# Antibody mutations at the surface of an antibiotic biosynthesis monooxygenase

A tyrosine on a loop between helices is the most distinctive residue of this site on the target, an antibiotic biosynthesis monooxygenase. The binder was an antibody Fv, with VH and VL each numbered sequentially. All structures and effects on binding came from a predictive model's assessment of the interface, and none was measured.

Target sequence: MIVRIWRGWTTPANADAYEALLKGEVFPGIFAKRVDGFEAIELLRRDDGDEVEFTTLMWFRDLDAVKAFAGHDYEAAYVPVAARRILKRFDDRSRHHERRAREVPEQRETGKG

Starting Fv: VH: EVQLQQSGAELVRPGALVKLSCKASGFTSTDYFIHWVKQRPEQGLELIGWIIAKYGVAIYDPKFQDKASITADTSSNTAYLQLSSLTSEDTAVYYCARSEGEFLKYWGQGTTLTVSS VL: DIKMTQSPSSMSASLGESVTITCKASRDINNALSWYQQKPWKSPKTLIYYANRLDDGVPSRFSGSGSGQDYSLTISSLESDDTATYYCLQFFRNDYTFGSGTKLELK

Backbone model:
Amino acid sequence: MIVRIWRGWTTPANADAYEALLKGEVFPGIFAKRVDGFEAIELLRRDDGDEVEFTTLMWFRDLDAVKAFAGHDYEAAYVPVAARRILKRFDDRSRHHERRAREVPEQRETGKG
Amino acid sequence: EVQLQQSGAELVRPGALVKLSCKASGFTSTDYFIHWVKQRPEQGLELIGWIIAKYGVAIYDPKFQDKASITADTSSNTAYLQLSSLTSEDTAVYYCARSEGEFLKYWGQGTTLTVSS
Amino acid sequence: DIKMTQSPSSMSASLGESVTITCKASRDINNALSWYQQKPWKSPKTLIYYANRLDDGVPSRFSGSGSGQDYSLTISSLESDDTATYYCLQFFRNDYTFGSGTKLELK
């Protein structure tokens, strides 16, 4: 599993509009591509006084899936014109990390067994 | 179902101002994105700009930055395109469209604007 | 600005034939391309999105293909109702550019 990480920052006044753009346009567009090996996207938000920070985490099976999504220059960030008009600043490049472990506490099954 | 109903045809003089409307219905969210598109018979289709209706955030193609003003009234689910300092080059059919996933998915019926002396 | 070259500008074909319309972008647009049908005096109707995804209610005789800079719309088993002008639209990064259109007439 590979995570593709990108960050963008808005003013507090623009934060809700930007979140709406992501959920209403950008994410549906990503899903509509139906890229083989794209597993999930998470949107994280942090209100930080003068700025609101948004982080997207996109999960891919492998680097080939990332390239299928983003092309050969796969580190280049996809930042639509509308986003550029709303964002105060943003990462020009997405960072990719290989997941080395995912540990989940085991839940004991009780009751139906 | 999503429906976009546009205002009727307009015949106006050069130099005038016109405001076209696009009433949206059939979606469950006020977070909708309305685009305006110009079509002249020999010039093809051109994007004018769009608006994130709930927040009043309008984005314009640079060619139309000084010609067009896009607004919305969420209480009536209506988006507006205002065109100023009209010339014969503004004679066209104007469409509104709602995007999903960044492509234009639903289209209004179009409004014919004729600028004539 | 991304330039779109659509061809041919017009064509004639017979019922039951297949036709192919092409659009070429001036750069890689990563499948951010849609196809529209417009009949006289009507608004455009969405056919294909993201290069090869058929929109709801569109007959399967319409198909899209391509990648990178080169994209095609194929209409198989032409019907009289297919008389229309067809447009591509690239929407890569919200930098919208329409093709010039292809007028299709049946013989």

Initially, VH lay along the target's Asp16–Glu25 stretch and also reached Ala82, Arg85 and Ile86. VL met target Gly29–Arg34, Phe69 and the segment around Tyr78. Each round was built on and compared with the baseline, the best design up to that point.

## Round 1

VH Asp31→Thr + VL Tyr50→Arg was expected to reduce affinity greatly. VH Asp31 had only grazed target Ala20, whereas VL Tyr50 had rested against target Gly29, Ala32 and Lys33. The variant could not be placed reliably, but exchanging that ring for a positive charge near a lysine was a plausible liability.

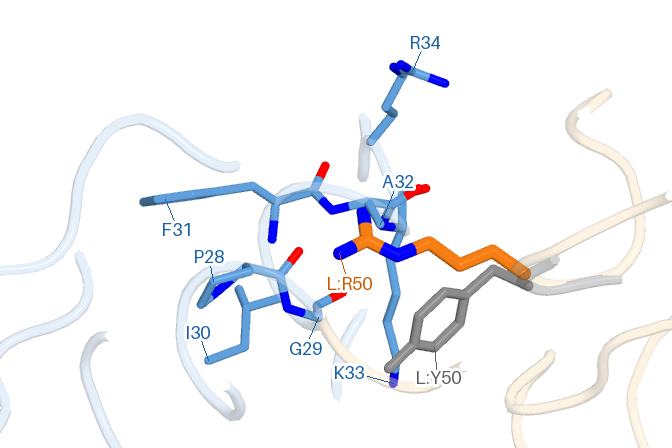
VL Tyr50→Arg, overlaid on the baseline pose near target Pro28–Arg34, with the old side chain gray, the new one orange and target residues blue. Throughout, dashed lines are the polar contacts of just the one model drawn; the text follows the consensus of the predictions, so the two can differ.

## Round 2

With VH Gly101→Arg + VL Tyr49→Leu, the Fv was expected to be a weaker binder, and its pose was uncertain. VH Gly101 had skimmed target Gly24, Glu25, Pro28 and Gly29, where arginine may have lacked room. VL Tyr49 had only brushed target Arg34, though its replacement could also have contributed.

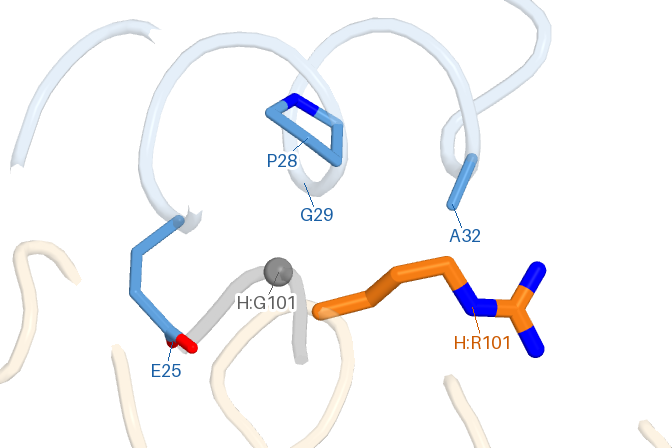
VH Gly101→Arg with target Glu25, Pro28, Gly29 and Ala32.

## Round 3

VL Tyr49→Phe + VL Tyr50→Ser gave what was expected to be a much weaker binder, with no dependable pose. Phenylalanine preserved the ring at position 49, so the likelier cause was serine's inability to cover target Gly29, Ala32 and Lys33.

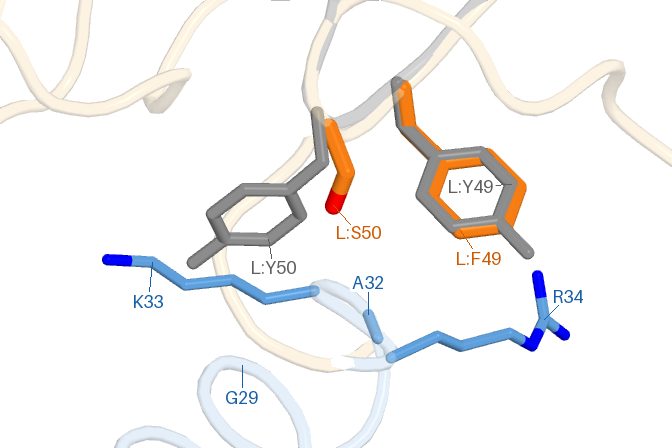
VL Tyr49→Phe + VL Tyr50→Ser, overlaid on the baseline pose near target Gly29, Ala32, Lys33 and Arg34.

## Round 4

VH Tyr55→Asn + VL Arg53→Met was expected to lower affinity sharply. VH Tyr55 had covered target Asp16, Ala17 and Ala20, while VL Arg53 had hydrogen-bonded to the backbone of target Lys33 and leaned against Arg34. Both the ring and the hydrogen-bonding group were removed, and the unresolved pose left their shares unclear.

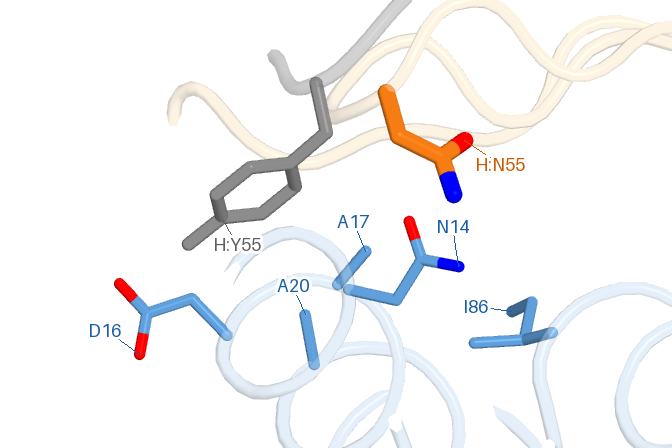
VH Tyr55→Asn with target Asn14, Asp16, Ala17, Ala20 and Ile86.

## Round 5

The variant VH Phe33→His + VL Asn30→Ser was expected to be a far weaker binder and could not be positioned with confidence. VH Phe33 had sat against target Leu21, Gly24 and Glu25, a patch probably less suited to polar histidine. Serine may also have been too short to preserve the hydrogen bond from VL Asn30 to the backbone of target Phe69.

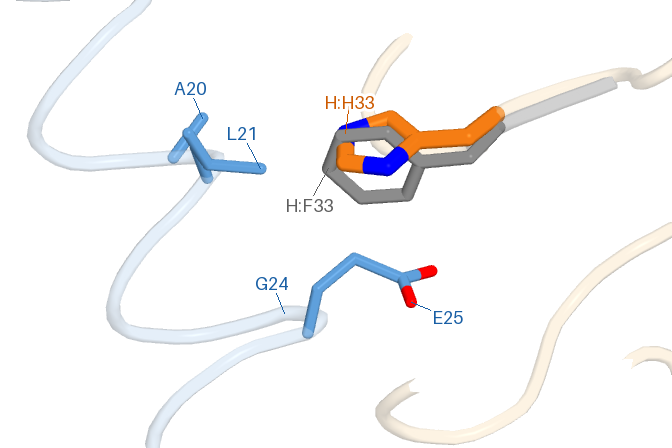
VH Phe33→His, overlaid on the baseline pose near target Ala20, Leu21, Gly24 and Glu25.

## Round 6

VH Tyr55→His + VH Glu102→Gln was expected to leave affinity about unchanged, and the baseline stood. Histidine kept contact with target Asp16 and Ala17 but not Ala20. Glutamine still touched target Glu25 and hydrogen-bonded to Tyr78, although its backbone bond to Glu25 disappeared, as did that of VL Arg93 to Tyr78. Preserving each side chain's general shape apparently sufficed.

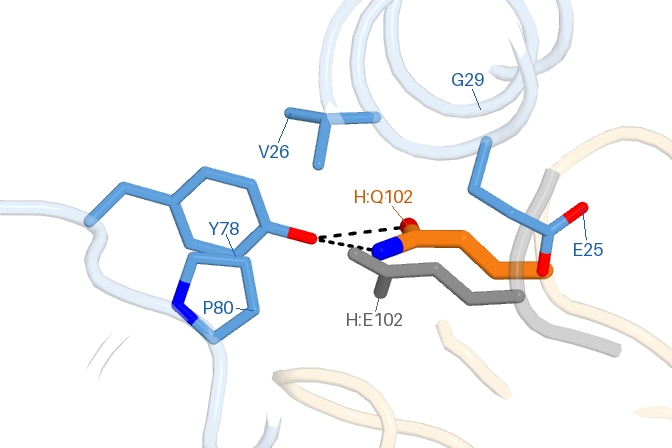
VH Glu102→Gln with target Glu25, Val26, Gly29, Tyr78 and Pro80.

## Round 7

A weaker binder was expected from VL Asn30→Glu + VL Tyr50→Ile, whose placement was doubtful. Glutamate lacked the amide donor with which asparagine could bond to the backbone of target Phe69. Isoleucine was hydrophobic but offered no flat face for target Gly29, Ala32 and Lys33, so either mutation could have been responsible.

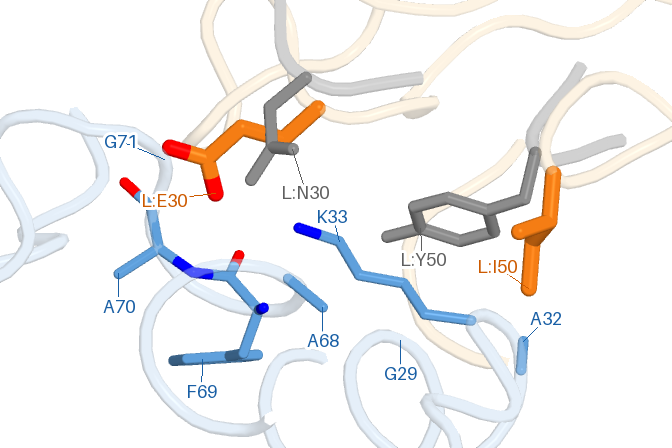
VL Asn30→Glu + VL Tyr50→Ile, overlaid on the baseline pose near target Gly29, Ala32, Lys33 and Ala68–Gly71.

## Round 8

VH Gly101→Leu + VL Tyr50→Asp was expected to reduce affinity, and no trustworthy pose emerged. Leucine may have crowded the target helix around Pro28. Aspartate offered a charge complementary to target Lys33, yet fit the pattern of the other non-aromatic replacements for VL Tyr50.

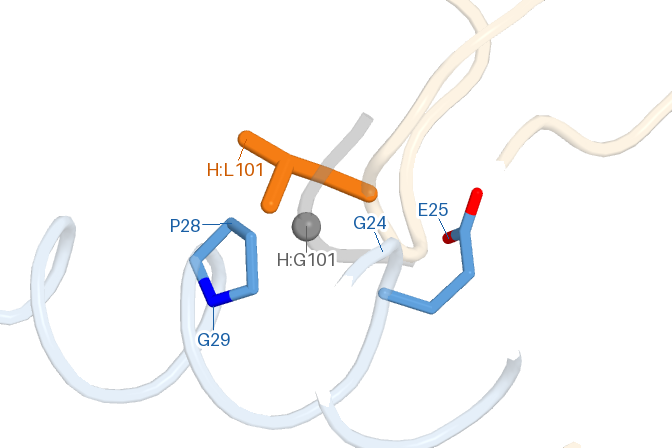
VH Gly101→Leu, overlaid on the baseline pose near target Gly24, Glu25, Pro28 and Gly29.

## Round 9

For VH Tyr55→Ile + VL Tyr49→Met, a large reduction in affinity was expected, and the binding mode was unsettled. VL Tyr49 had made little contact, which pointed toward VH position 55. Histidine had been tolerated there, while the asparagine and isoleucine variants fared poorly, suggesting that target Asp16 and Ala17 favored a ring.

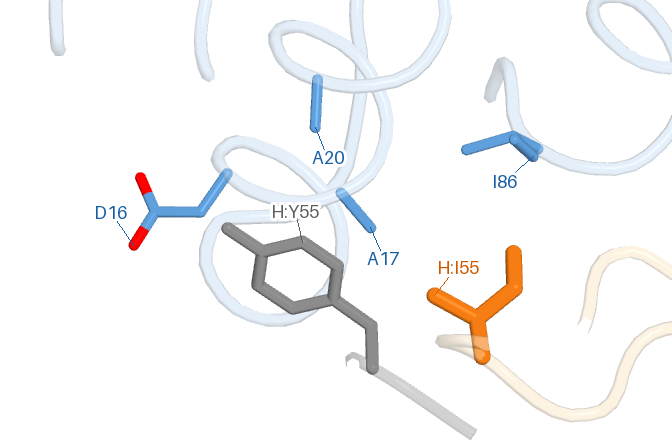
VH Tyr55→Ile with target Asp16, Ala17, Ala20 and Ile86.

## Round 10

VH Phe33→His + VH Glu102→Ser was expected to make a much weaker binder, without a reliable pose. Histidine again replaced the nonpolar ring beside target Leu21. Serine, unlike glutamate or glutamine, probably could not both lie against target Glu25 and reach Tyr78.

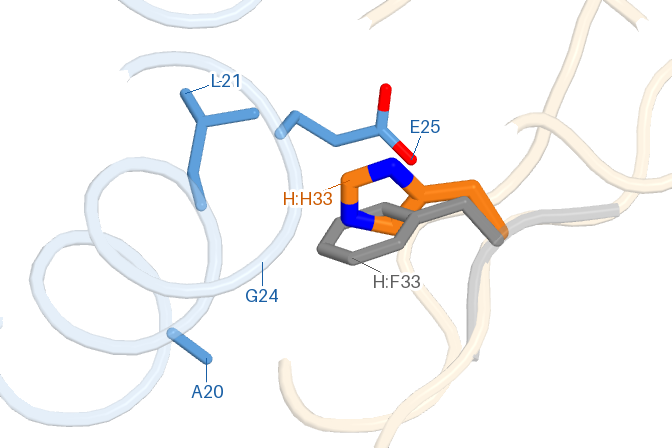
VH Phe33→His, overlaid on the baseline pose near target Ala20, Leu21, Gly24 and Glu25.

## Round 11

VL Ala32→Tyr + VL Asp95→Leu was expected to enhance affinity and became the baseline. The alanine had made no steady contact, but tyrosine reached target Lys33 and Tyr78. Leucine settled against target Val81, which aspartate had only grazed, so both mutations plausibly buried more nonpolar surface. New hydrogen bonds also joined the VL Asn30 backbone to target Lys33, and VL Asn94 to the backbone of target Ala82.

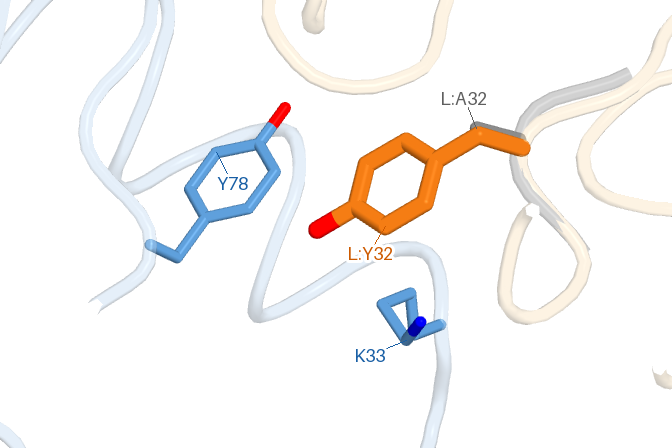
VL Ala32→Tyr with target Lys33 and Tyr78.

## Round 12

With VL Arg93→Gln + VL Asn94→Leu, affinity was expected to fall steeply, and the pose became uncertain. VL Arg93 had lain against target Tyr78 and hydrogen-bonded to Ala77, Tyr78 and Val81. VL Asn94 had touched target Pro80 and bonded to the Ala82 backbone, which a leucine side chain cannot do. Disrupting this network probably outweighed any relief of repulsion from target Arg84.

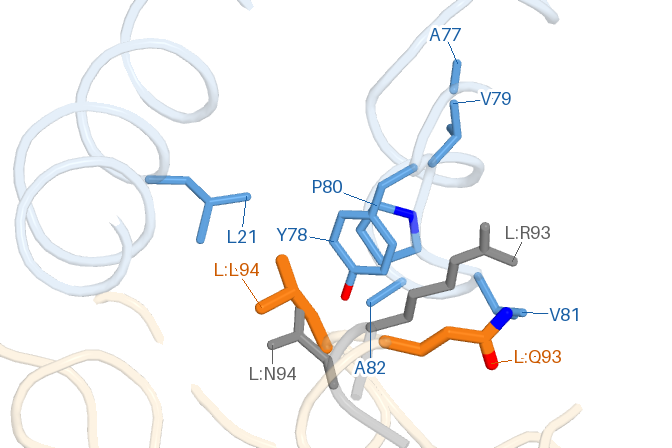
VL Arg93→Gln + VL Asn94→Leu with target Leu21 and Ala77–Ala82.

## Round 13

VH Gly101→His + VL Arg93→Val was expected to yield a weaker binder. Histidine gained contact with target Pro28, Gly29 and Ala32, and VH Glu102 with target Val26. Valine touched target Tyr78 and Val79 and formed a backbone bond to Arg84, but arginine's bonds to Ala77, Tyr78 and Val81 vanished. VL Asn94 also lost target Pro80 and Ala82, and these losses seemed to dominate.

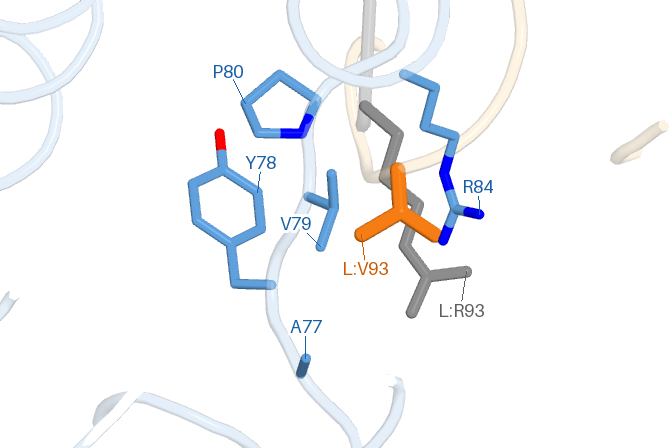
VL Arg93→Val with target Ala77–Pro80 and Arg84.

## Round 14

A stronger binder was expected from VH Glu100→Gln + VH Gly101→Ala, and both mutations were carried forward. Alanine's methyl group turned a glancing approach to target Pro28 into firm contact, perhaps filling a small gap. Glutamine, like the glutamate before it, scarcely met target Glu25, but neutralizing the charge may have eased repulsion.

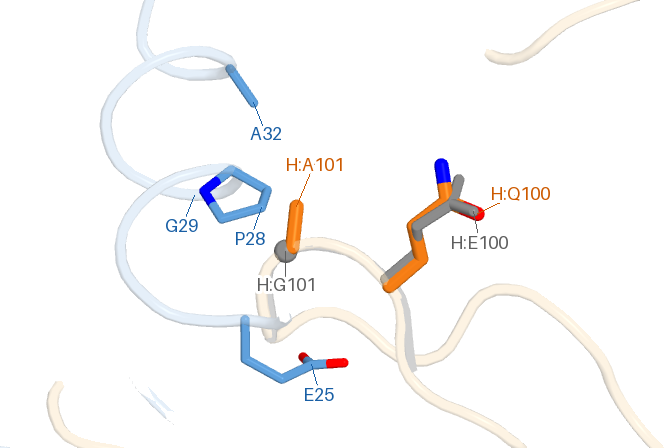
VH Glu100→Gln + VH Gly101→Ala with target Glu25, Pro28, Gly29 and Ala32.

## Round 15

VH Val57→Tyr + VH Glu102→Gln was expected to enhance affinity, giving a new baseline. Valine had only brushed target Arg85 in the preceding design, whereas tyrosine lay against it and hydrogen-bonded to target Asn14. Glutamine kept the hydrogen bonds to target Glu25 and Tyr78, with less packing against Tyr78. Since the same glutamine had accompanied no gain in round 6, tyrosine was the likelier contributor, though this was not isolated.

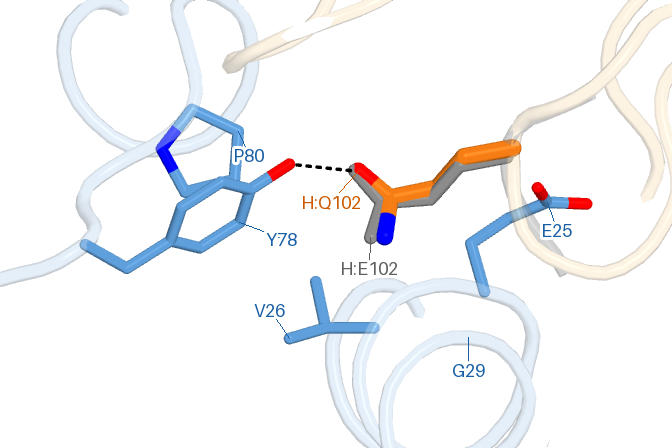
VH Glu102→Gln with target Glu25, Val26, Gly29, Tyr78 and Pro80.

## Round 16

The Fv carrying VH Ile52→Ser + VL Arg53→Val was expected to be a stronger binder and was retained. Isoleucine had grazed target Ala82 and Ile86, and serine made no lasting contact. Valine stayed against target Arg34 but gave up arginine's hydrogen bonds to the Lys33 and Arg34 backbone.

VH Gln102 gained target Val26, while contacts lapsed between VH Trp50 and target Ala82 and between VL Asn94 and target Pro80, as did the backbone bond from VL Arg93 to target Tyr78. The contacts alone did not explain the gain. Removing a positive charge beside target Arg34 may have helped, in which case the poor result with methionine in round 4 probably reflected its partner mutation.

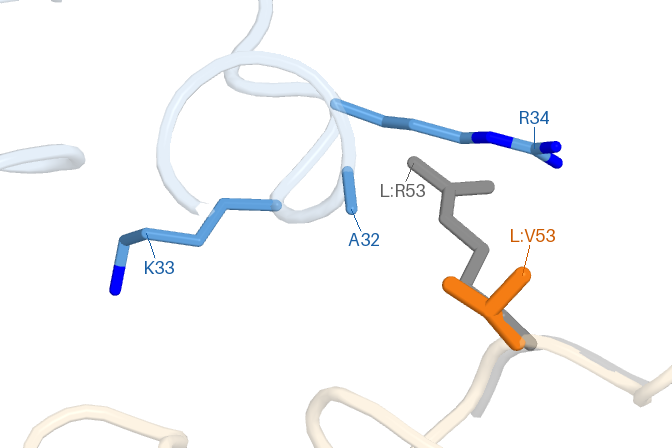
VL Arg53→Val with target Ala32, Lys33 and Arg34.

## The resulting design

The best design combined the mutations of rounds 11, 14, 15 and 16 and was expected to be a far stronger binder than the starting Fv. Its interface was predicted confidently, although VH Tyr57 now touched target Arg85 and Ile86 without the Asn14 bond, and VL Asn94 and Leu95 were no longer among the clear contacts.

Final Fv: VH: EVQLQQSGAELVRPGALVKLSCKASGFTSTDYFIHWVKQRPEQGLELIGWISAKYGYAIYDPKFQDKASITADTSSNTAYLQLSSLTSEDTAVYYCARSQAQFLKYWGQGTTLTVSS VL: DIKMTQSPSSMSASLGESVTITCKASRDINNYLSWYQQKPWKSPKTLIYYANVLDDGVPSRFSGSGSGQDYSLTISSLESDDTATYYCLQFFRNLYTFGSGTKLELK

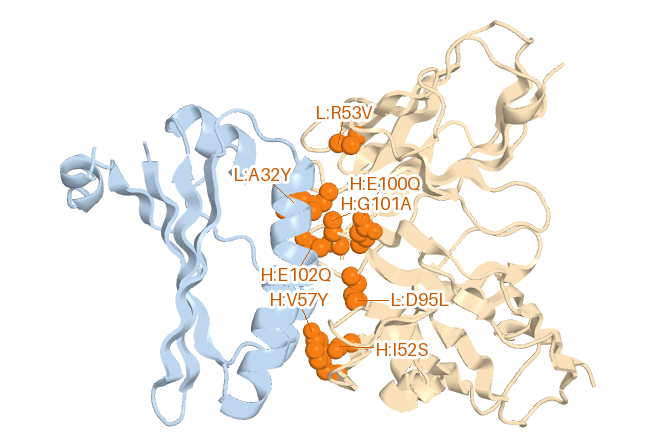
The final complex, with the target pale blue, the binder pale orange and side chains differing from the start as orange spheres.

## What the target favored

Because mutations came in pairs, individual preferences remained inferences. The predictions favored rings over the target's helices: VH Phe33 at Leu21, VH Tyr55 or histidine at Asp16 and Ala17, VH Tyr57 at Arg85, and VL Tyr50 at Gly29, Ala32 and Lys33. Target Tyr78 was best enclosed by VL Tyr32, Phe92 and Arg93, with a hydrogen bond from a long polar side chain at VH 102. Target Glu25 took hydrogen bonds from VH Ser99 and the VH 102 backbone, and target Phe69 a backbone bond from VL Asn30.

The predictions also favored a small residue at VH 101 against target Pro28, and neutral side chains at VH 100, VL 53 and VL 95. They argued against replacing VH Phe33 with histidine, removing the rings at VH 55 or VL 50, enlarging VH 101 well beyond alanine, shortening VH 102, or disturbing VL Asn30 and the VL Arg93–Asn94 pair.